A phenylalanine, one of an adjacent pair in a greasy loop, is the landmark of this site on a GRAM domain-containing protein from unclassified Candidatus Peregrinibacteria. The starting design, an 88-residue minibinder with three helices, lies across that loop and the neighboring strands. Every structure here is computed, and every verdict on binding comes from a prediction rather than a measurement.

Target: MATKFELQQDENLLREEMVSYIKSKLHVQFGQMYLTTKRLVWSKNPNIFFGLIGMLFQALRGGVVFDIPLNDIASYENAQYGLNKKVLGIKLRDGTDLKFALSSKYEEWEQAFKSAGK

Starting binder: NLLKDLIKVYELQDYLVSRVGAYLIENGIIGGEGEEEETPEEYKRKAFAVQKTVSNAILSLLAKGVTVKDLEKIVNRKASFYDKLMAQ

Predicted structure:
Amino acid sequence: MATKFELQQDENLLREEMVSYIKSKLHVQFGQMYLTTKRLVWSKNPNIFFGLIGMLFQALRGGVVFDIPLNDIASYENAQYGLNKKVLGIKLRDGTDLKFALSSKYEEWEQAFKSAGK
Amino acid sequence: NLLKDLIKVYELQDYLVSRVGAYLIENGIIGGEGEEEETPEEYKRKAFAVQKTVSNAILSLLAKGVTVKDLEKIVNRKASFYDKLMAQ
């Protein structure tokens, strides 16, 4: 399975899903989440602008925004964002809270984290 | 210059896509509601549609004579409004 980032020699991809980053109450970014045996990676999707401008900036858009070693994750939970109850909440050991809107059921991500030793 | 103006338009499009996306996801229009699941194809289609709709709106404004400077004012005005609202 191809990823938008380079896997290490002893690293395996466990789960990949279209997942949106909830940056704030009023700002959400479309993207893709990858769970590996070593880390949780979230990549922002390229922002396609149709017309002349989009052609110029294709190479300057998208890419990995979060690359989080599993040991930095303190906890995870099924959170909420307005009426949306399919939200993965991640708390980092430094106190940072991240929220991601899922396209699949939370329980599938819960099982994926358990398989990664979380 | 021209490159600087193009970057500003791209930033406006990215901002507006982020705002429309927030509304759609908060209300379950993207990602589905409750026990429902959304296929990767439907997610991609909806996300693409948001980007296309925002891009077309910006291009329509430019075609009507709205300048990049005017578009920048729109972005700055809305960002300032949100900053004030979130500080409450």

All changes are in the binder, and each mutant is built on and compared with the best design so far.

Q: Glu33, in a loop, has no steady partner, and Lys44, in helix 2, rests on target Met18. Would Glu33Ala + Lys44Glu make the complex more or less stable?

A: More stable, the prediction says, so both changes are kept. Ala33 forms a backbone hydrogen bond with target Lys85, and Glu44 still rests on Met18. The new bond may help, but neither change is tested alone.

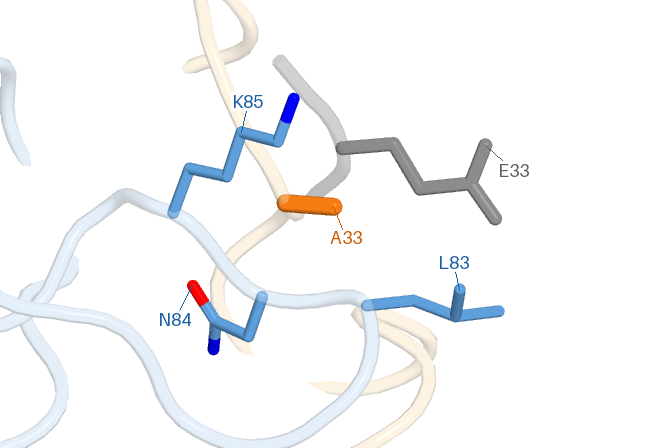
Glu33Ala near target Leu83, Asn84 and Lys85, with the old side chain gray, the new one orange and the target's residues blue. Throughout, dashed lines are the polar contacts of just the one model drawn; the discussion ignores those that don't recur across predictions.

Q: Val9, in helix 1, now has no lasting target contact. Is binding worse or better with Val9Ile?

A: Neither; predicted binding is unchanged, and Val9 stays. Isoleucine reaches target Phe49, but the extra carbon apparently adds little.

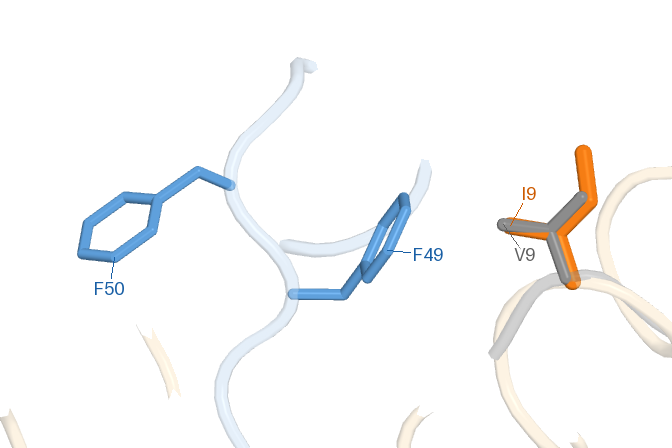
Val9Ile beside target Phe49 and Phe50.

Q: In helix 1, Glu11 has no steady contact and Gly21 grazes target Val28 and Phe30. Loop residue Glu38 has a backbone hydrogen bond with target Ser103. How would you categorize Glu11Pro + Gly21Val + Glu38Asn?

A: Strongly affinity-reducing in the model. Val21 packs against Val28 and Phe30, Pro11 brushes target Arg61, and Asn38 loses the bond. Other helix 1 contacts with target His27 and Phe30 disappear. Proline may distort the helix, or valine may crowd it.

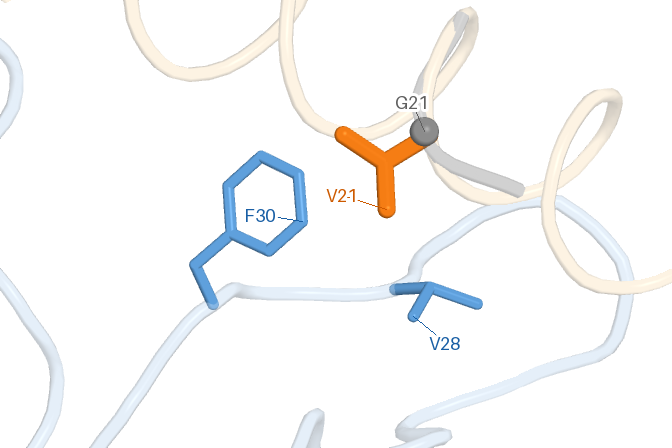
Gly21Val facing target Val28 and Phe30.

Q: Leu6, in helix 1, lies against target Ile53 and Phe57, and loop residue Ile30 against target Phe30. Tyr43, in helix 2, covers target Met18 and Phe30 and hydrogen-bonds to Ser20 and the Gly31 backbone. Would Leu6Ser + Ile30Tyr + Tyr43Leu stabilize or destabilize the complex?

A: The modelled complex is less stable. Tyr30 holds on to Phe30, but Ser6 keeps only Phe57 and Leu43 only Met18. Lost nonpolar surface and the missing tyrosine hydroxyl are both plausible causes.

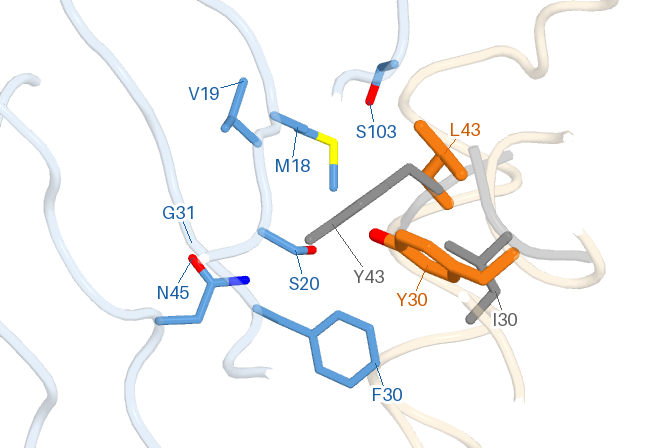
Tyr43Leu and Ile30Tyr near target Met18, Ser20, Phe30 and Gly31.

Q: Along helix 1, Tyr10 touches target Asn47, Glu11 has no steady partner, and Arg19 meets target Leu26 and His27. Does binding improve or suffer with Tyr10Glu + Glu11Asp + Arg19Tyr?

A: It is predicted to suffer. Glu10 lies against target Phe57, Asp11 finds no partner, and Tyr19 retains only Leu26. A carboxylate may be ill suited to that greasy neighbor, though the changes cannot be separated.

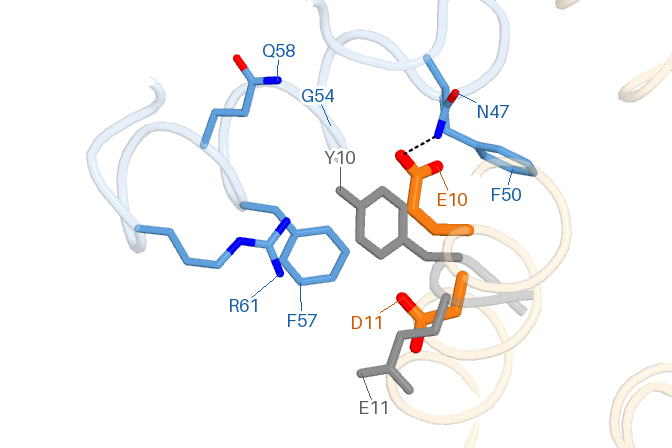
Tyr10Glu and Glu11Asp near target Asn47, Phe57 and Arg61.

Q: Tyr15, in helix 1, leans on target His27. Is Tyr15Arg affinity-enhancing, affinity-reducing or affinity-neutral?

A: Affinity-enhancing, as computed, and it joins the best design so far. Arg15 has no steady target contact, but binder Arg19 now hydrogen-bonds to His27, and binder Pro40 meets target Ser103. The benefit seems indirect, perhaps from letting neighbors settle differently.

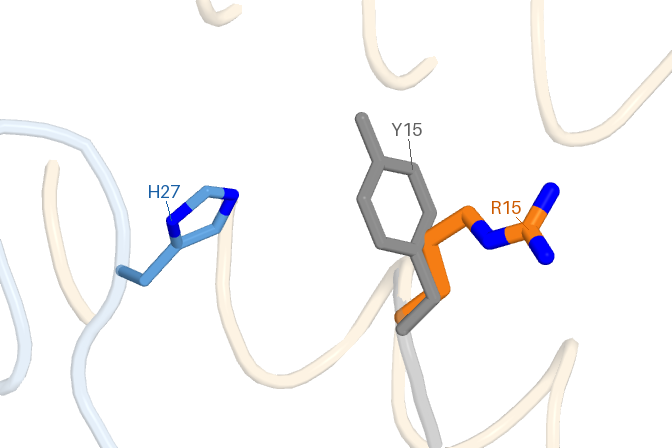
Tyr15Arg next to target His27.

Q: Glu26, in helix 1, forms a salt bridge with target Lys25, lies against Tyr81 and Gly82, and bonds backbone to backbone with Leu83. Gly21 still grazes target Val28 and Phe30. With Gly21Ser + Glu26Leu, is the complex more or less stable?

A: Less stable, by prediction. Leu26 loses only the link to Lys25. Ser21 presses on Val28 and Phe30, while binder Ile30 and Val50 lose touch with Phe30. A hydroxyl may be unwelcome in this nonpolar spot, and leaving Lys25 may cost something too.

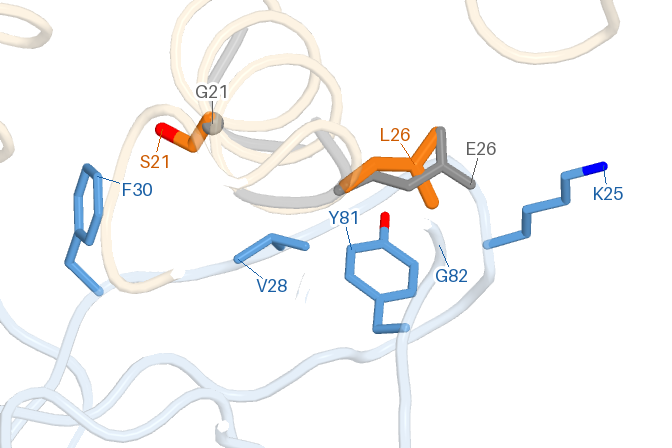
Glu26Leu and Gly21Ser near target Lys25, Val28, Phe30 and Tyr81.

Q: Loop residue Glu37 just brushes target Lys105. Is binding worse or better with Glu37Ile?

A: Worse in the model. Ile37 has no steady partner. Such slight contacts explain little, although a negative charge may be useful near this lysine-rich surface.

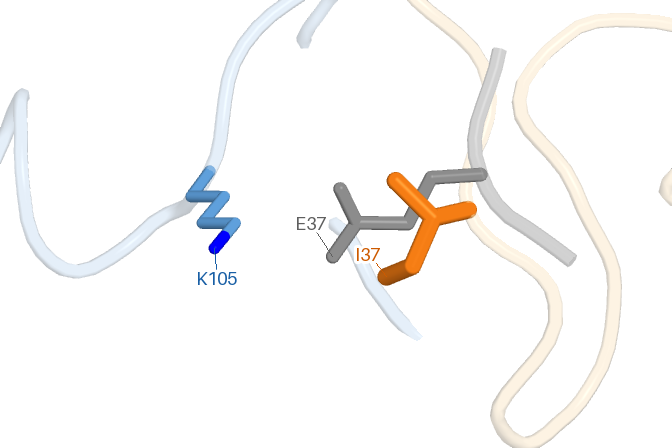
Glu37Ile near target Lys105.

Q: In helix 1, Leu6 touches target Phe57, Asp14 makes a salt bridge with target Lys44, and Gly21 skims target Val28 and Phe30. Which category fits Leu6Tyr + Asp14Ser + Gly21Ser?

A: Affinity-reducing, according to the prediction. Tyr6 shifts to target Phe50 and Ile53, and Ser14 gives up the bridge, hardly reaching target Asn47. Ser21 again meets Val28 and Phe30 while binder Ile30 loses Phe30. That repetition casts suspicion on the serine without isolating it.

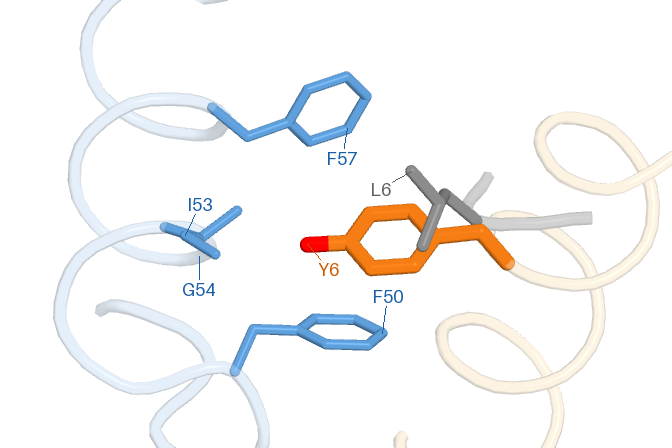
Leu6Tyr among target Phe50, Ile53 and Phe57.

Q: Asp14 pairs with target Lys44, and Arg19 touches and hydrogen-bonds to target His27. What would Asp14Asn + Arg19Leu do to the stability of the complex?

A: The computed complex is about equally stable, so neither change is kept. Asn14 hydrogen-bonds to target Asn47, and Leu19 rests on target Leu26. The new contacts may offset the old, suggesting that neither original pairing is indispensable.

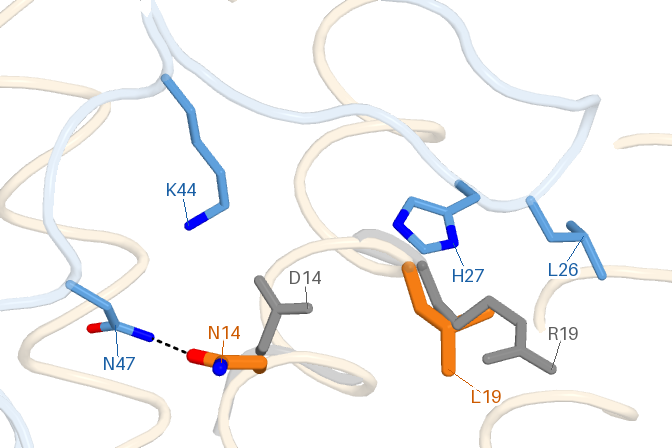
Arg19Leu and Asp14Asn near target Leu26, His27, Lys44 and Asn47.

Q: Tyr43 now nestles against target Met18, Leu102 and Ser103, hydrogen-bonding to Ser20 and the Ala101 backbone. Is binding better or worse with Tyr43Arg?

A: Far worse, the model predicts. Arg43 touches and hydrogen-bonds to Ser103 alone, and binder Pro40 loses target Ser103 and Ser104. This spot seems to want both a flat ring and a well-placed hydroxyl, a combination that neither arginine nor leucine offers.

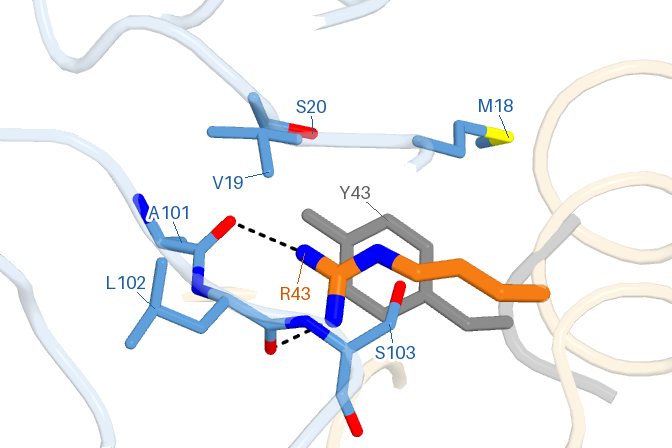
Tyr43Arg among target Met18, Ser20, Ala101, Leu102 and Ser103.

Q: Lys78, in helix 3, makes no steady target contact. How would you classify Lys78Leu?

A: Affinity-neutral in the prediction, and it is set aside. Leu78 also has no partner, so the position is probably too remote to matter.

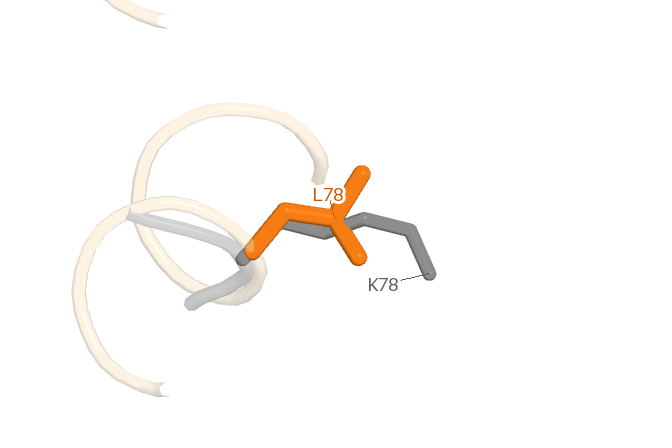
Lys78Leu, with no target residue close enough to draw.

Q: Val9 currently touches target Phe49 and Phe50, and Glu44 rests on target Met18. Would Val9Ile + Glu44Arg leave the complex more or less stable?

A: About equally stable, as modelled, so neither change stays. Ile9 keeps Phe50, and Arg44 keeps Met18. Lysine, glutamate and arginine all make that Met18 contact, so it probably depends on their carbon stems more than their charge.

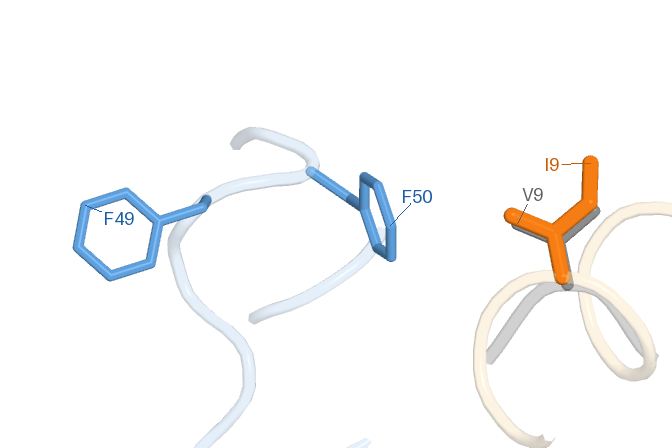
Val9Ile against target Phe49 and Phe50.

Q: Ser55, in helix 2, hydrogen-bonds to the backbone of target Ile48 and touches Phe49, which Val9 also meets along with Phe50. Is binding worse or better with Val9Ile + Ser55Asp?

A: Predicted binding is worse. Ile9 again keeps Phe50, while Asp55 stays against Phe49 and bonds to its backbone instead. Val9Ile has made little difference before, so aspartate is the likelier cause, perhaps because a charge is costly to shield from water here.

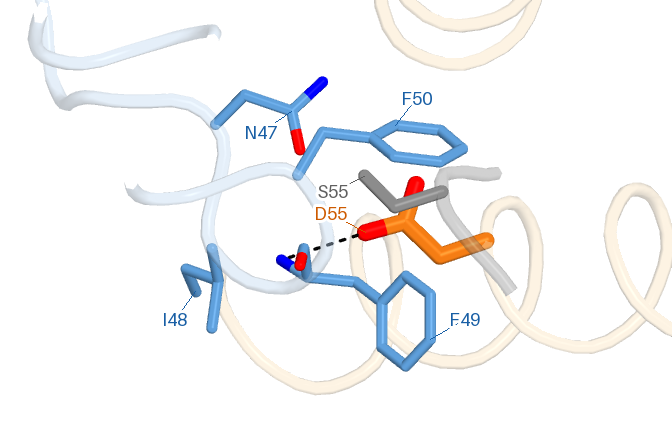
Ser55Asp beside target Asn47, Ile48, Phe49 and Phe50.

Q: Glu26 is salt-bridged to target Lys25 beside Tyr81 and Gly82, and Leu62, in helix 2, has no steady partner. Does Glu26Arg + Leu62Asp enhance affinity, reduce it or leave it alone?

A: It is computed to be affinity-neutral, and is not adopted. Asp62 finds no partner. Arg26 lies along Lys25 despite their like charges, and keeps Tyr81, Gly82 and the Leu83 backbone bond. Packing may matter more here than the salt bridge.

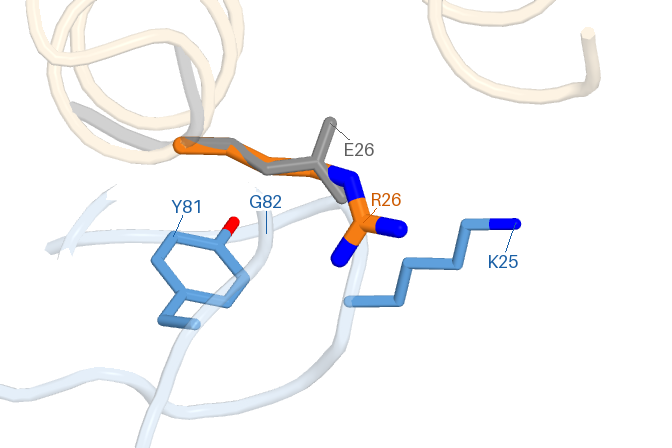
Glu26Arg near target Lys25, Tyr81 and Gly82.

Q: Leu6 touches target Phe57, Gly21 skims target Val28 and Phe30, and Glu26 meets target Lys25, Tyr81, Gly82 and Leu83. If Leu6Met + Gly21Ala + Glu26Tyr went into the binder, would the complex be more or less stable?

A: More stable in the model, and all three changes carry forward. Met6 spans Ile53 and Phe57. Ala21 fills in against Val28 and Phe30, without serine's hydroxyl or valine's bulk. Tyr26 keeps its predecessor's other contacts and packs along Lys25, as arginine does and leucine does not. Any of these could contribute.

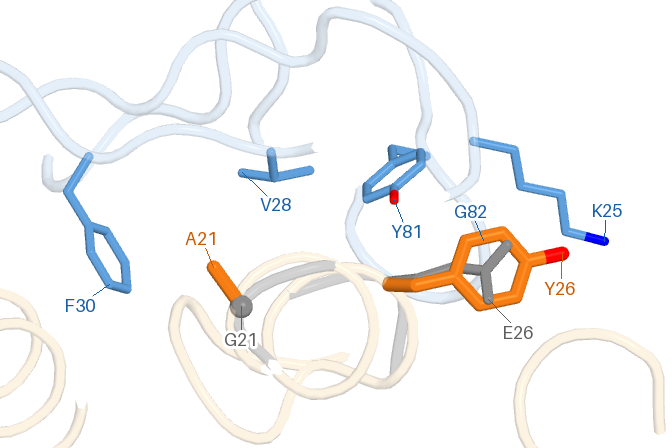
Glu26Tyr and Gly21Ala near target Lys25, Val28, Phe30 and Tyr81.

Q: Pro40, in helix 2, sits against target Ser103 and Ser104. Is binding better or worse with Pro40Val?

A: Neither, by prediction, and proline stays. Val40 touches the same serines, so either compact nonpolar side chain seems adequate.

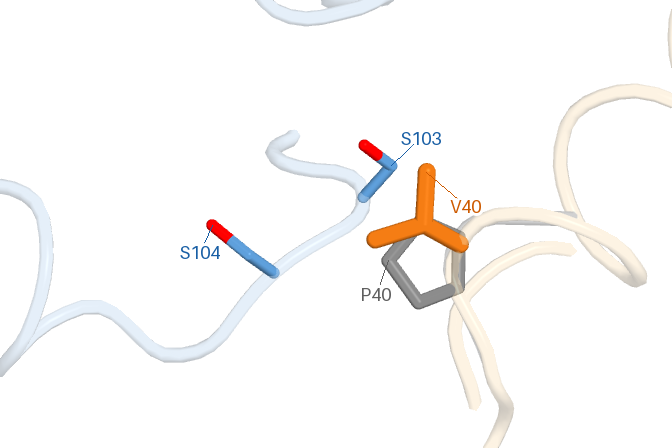
Pro40Val against target Ser103 and Ser104.

Q: Asn56, in helix 2, only glances off target Phe50. What category does Asn56His belong in?

A: Affinity-neutral, as predicted, and it is not kept. His56 makes no steady contact, presumably because the position lies at the fringe of the interface.

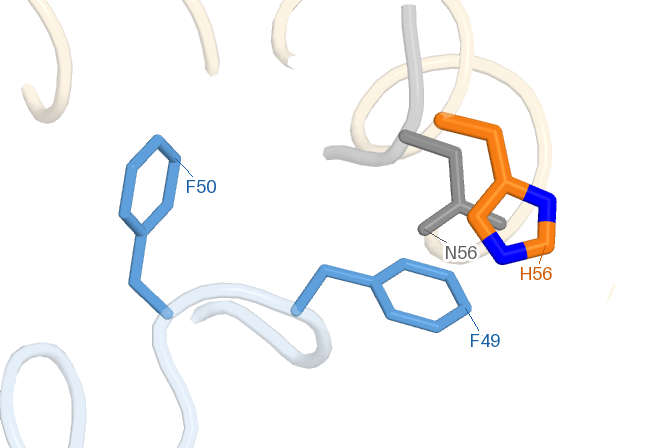
Asn56His near target Phe49 and Phe50.

The best design overall carries Leu6Met + Tyr15Arg + Gly21Ala + Glu26Tyr + Glu33Ala + Lys44Glu. It is predicted to bind far better than the starting design, and its interface is modelled with confidence.

Final binder: NLLKDMIKVYELQDRLVSRVAAYLIYNGIIGGAGEEEETPEEYERKAFAVQKTVSNAILSLLAKGVTVKDLEKIVNRKASFYDKLMAQ

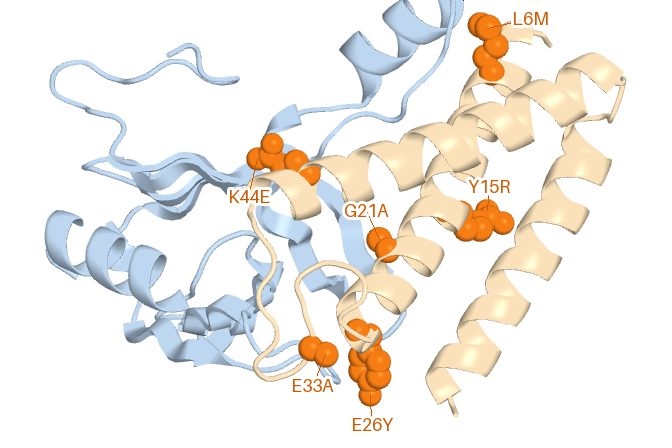
The whole final complex, with the target pale blue, the binder pale orange and the side chains that differ from the start as orange spheres.

The predictions favor a binder that covers this target's exposed nonpolar residues and hydrogen-bonds to the backbone beside them. The clearest preference is for tyrosine at binder position 43, packed against target Met18 and Leu102 and bonded to Ser20. Binder Val17, Ala21, Ile30, Ala47 and Val50 surround target Phe30, and position 21 appears to suit a small nonpolar side chain. Met6, Val9 and Tyr10 of the binder cover target Phe49, Ile53 and Phe57, while its neutral polar Gln13, Gln51 and Ser55 bond to the backbone of target Pro46 and Ile48. Binder position 26 seems to suit a side chain long enough to lie along target Lys25, whether charged or not.

The predictions also favor arginine over tyrosine at binder position 15, and glutamate over isoleucine at 37, while positions 40, 44, 56 and 78 look tolerant. They argue against replacing Tyr43 or putting aspartate at 55. More tentatively, since those changes come in groups, they argue against proline within helix 1, glutamate at 10, and serine or valine at 21.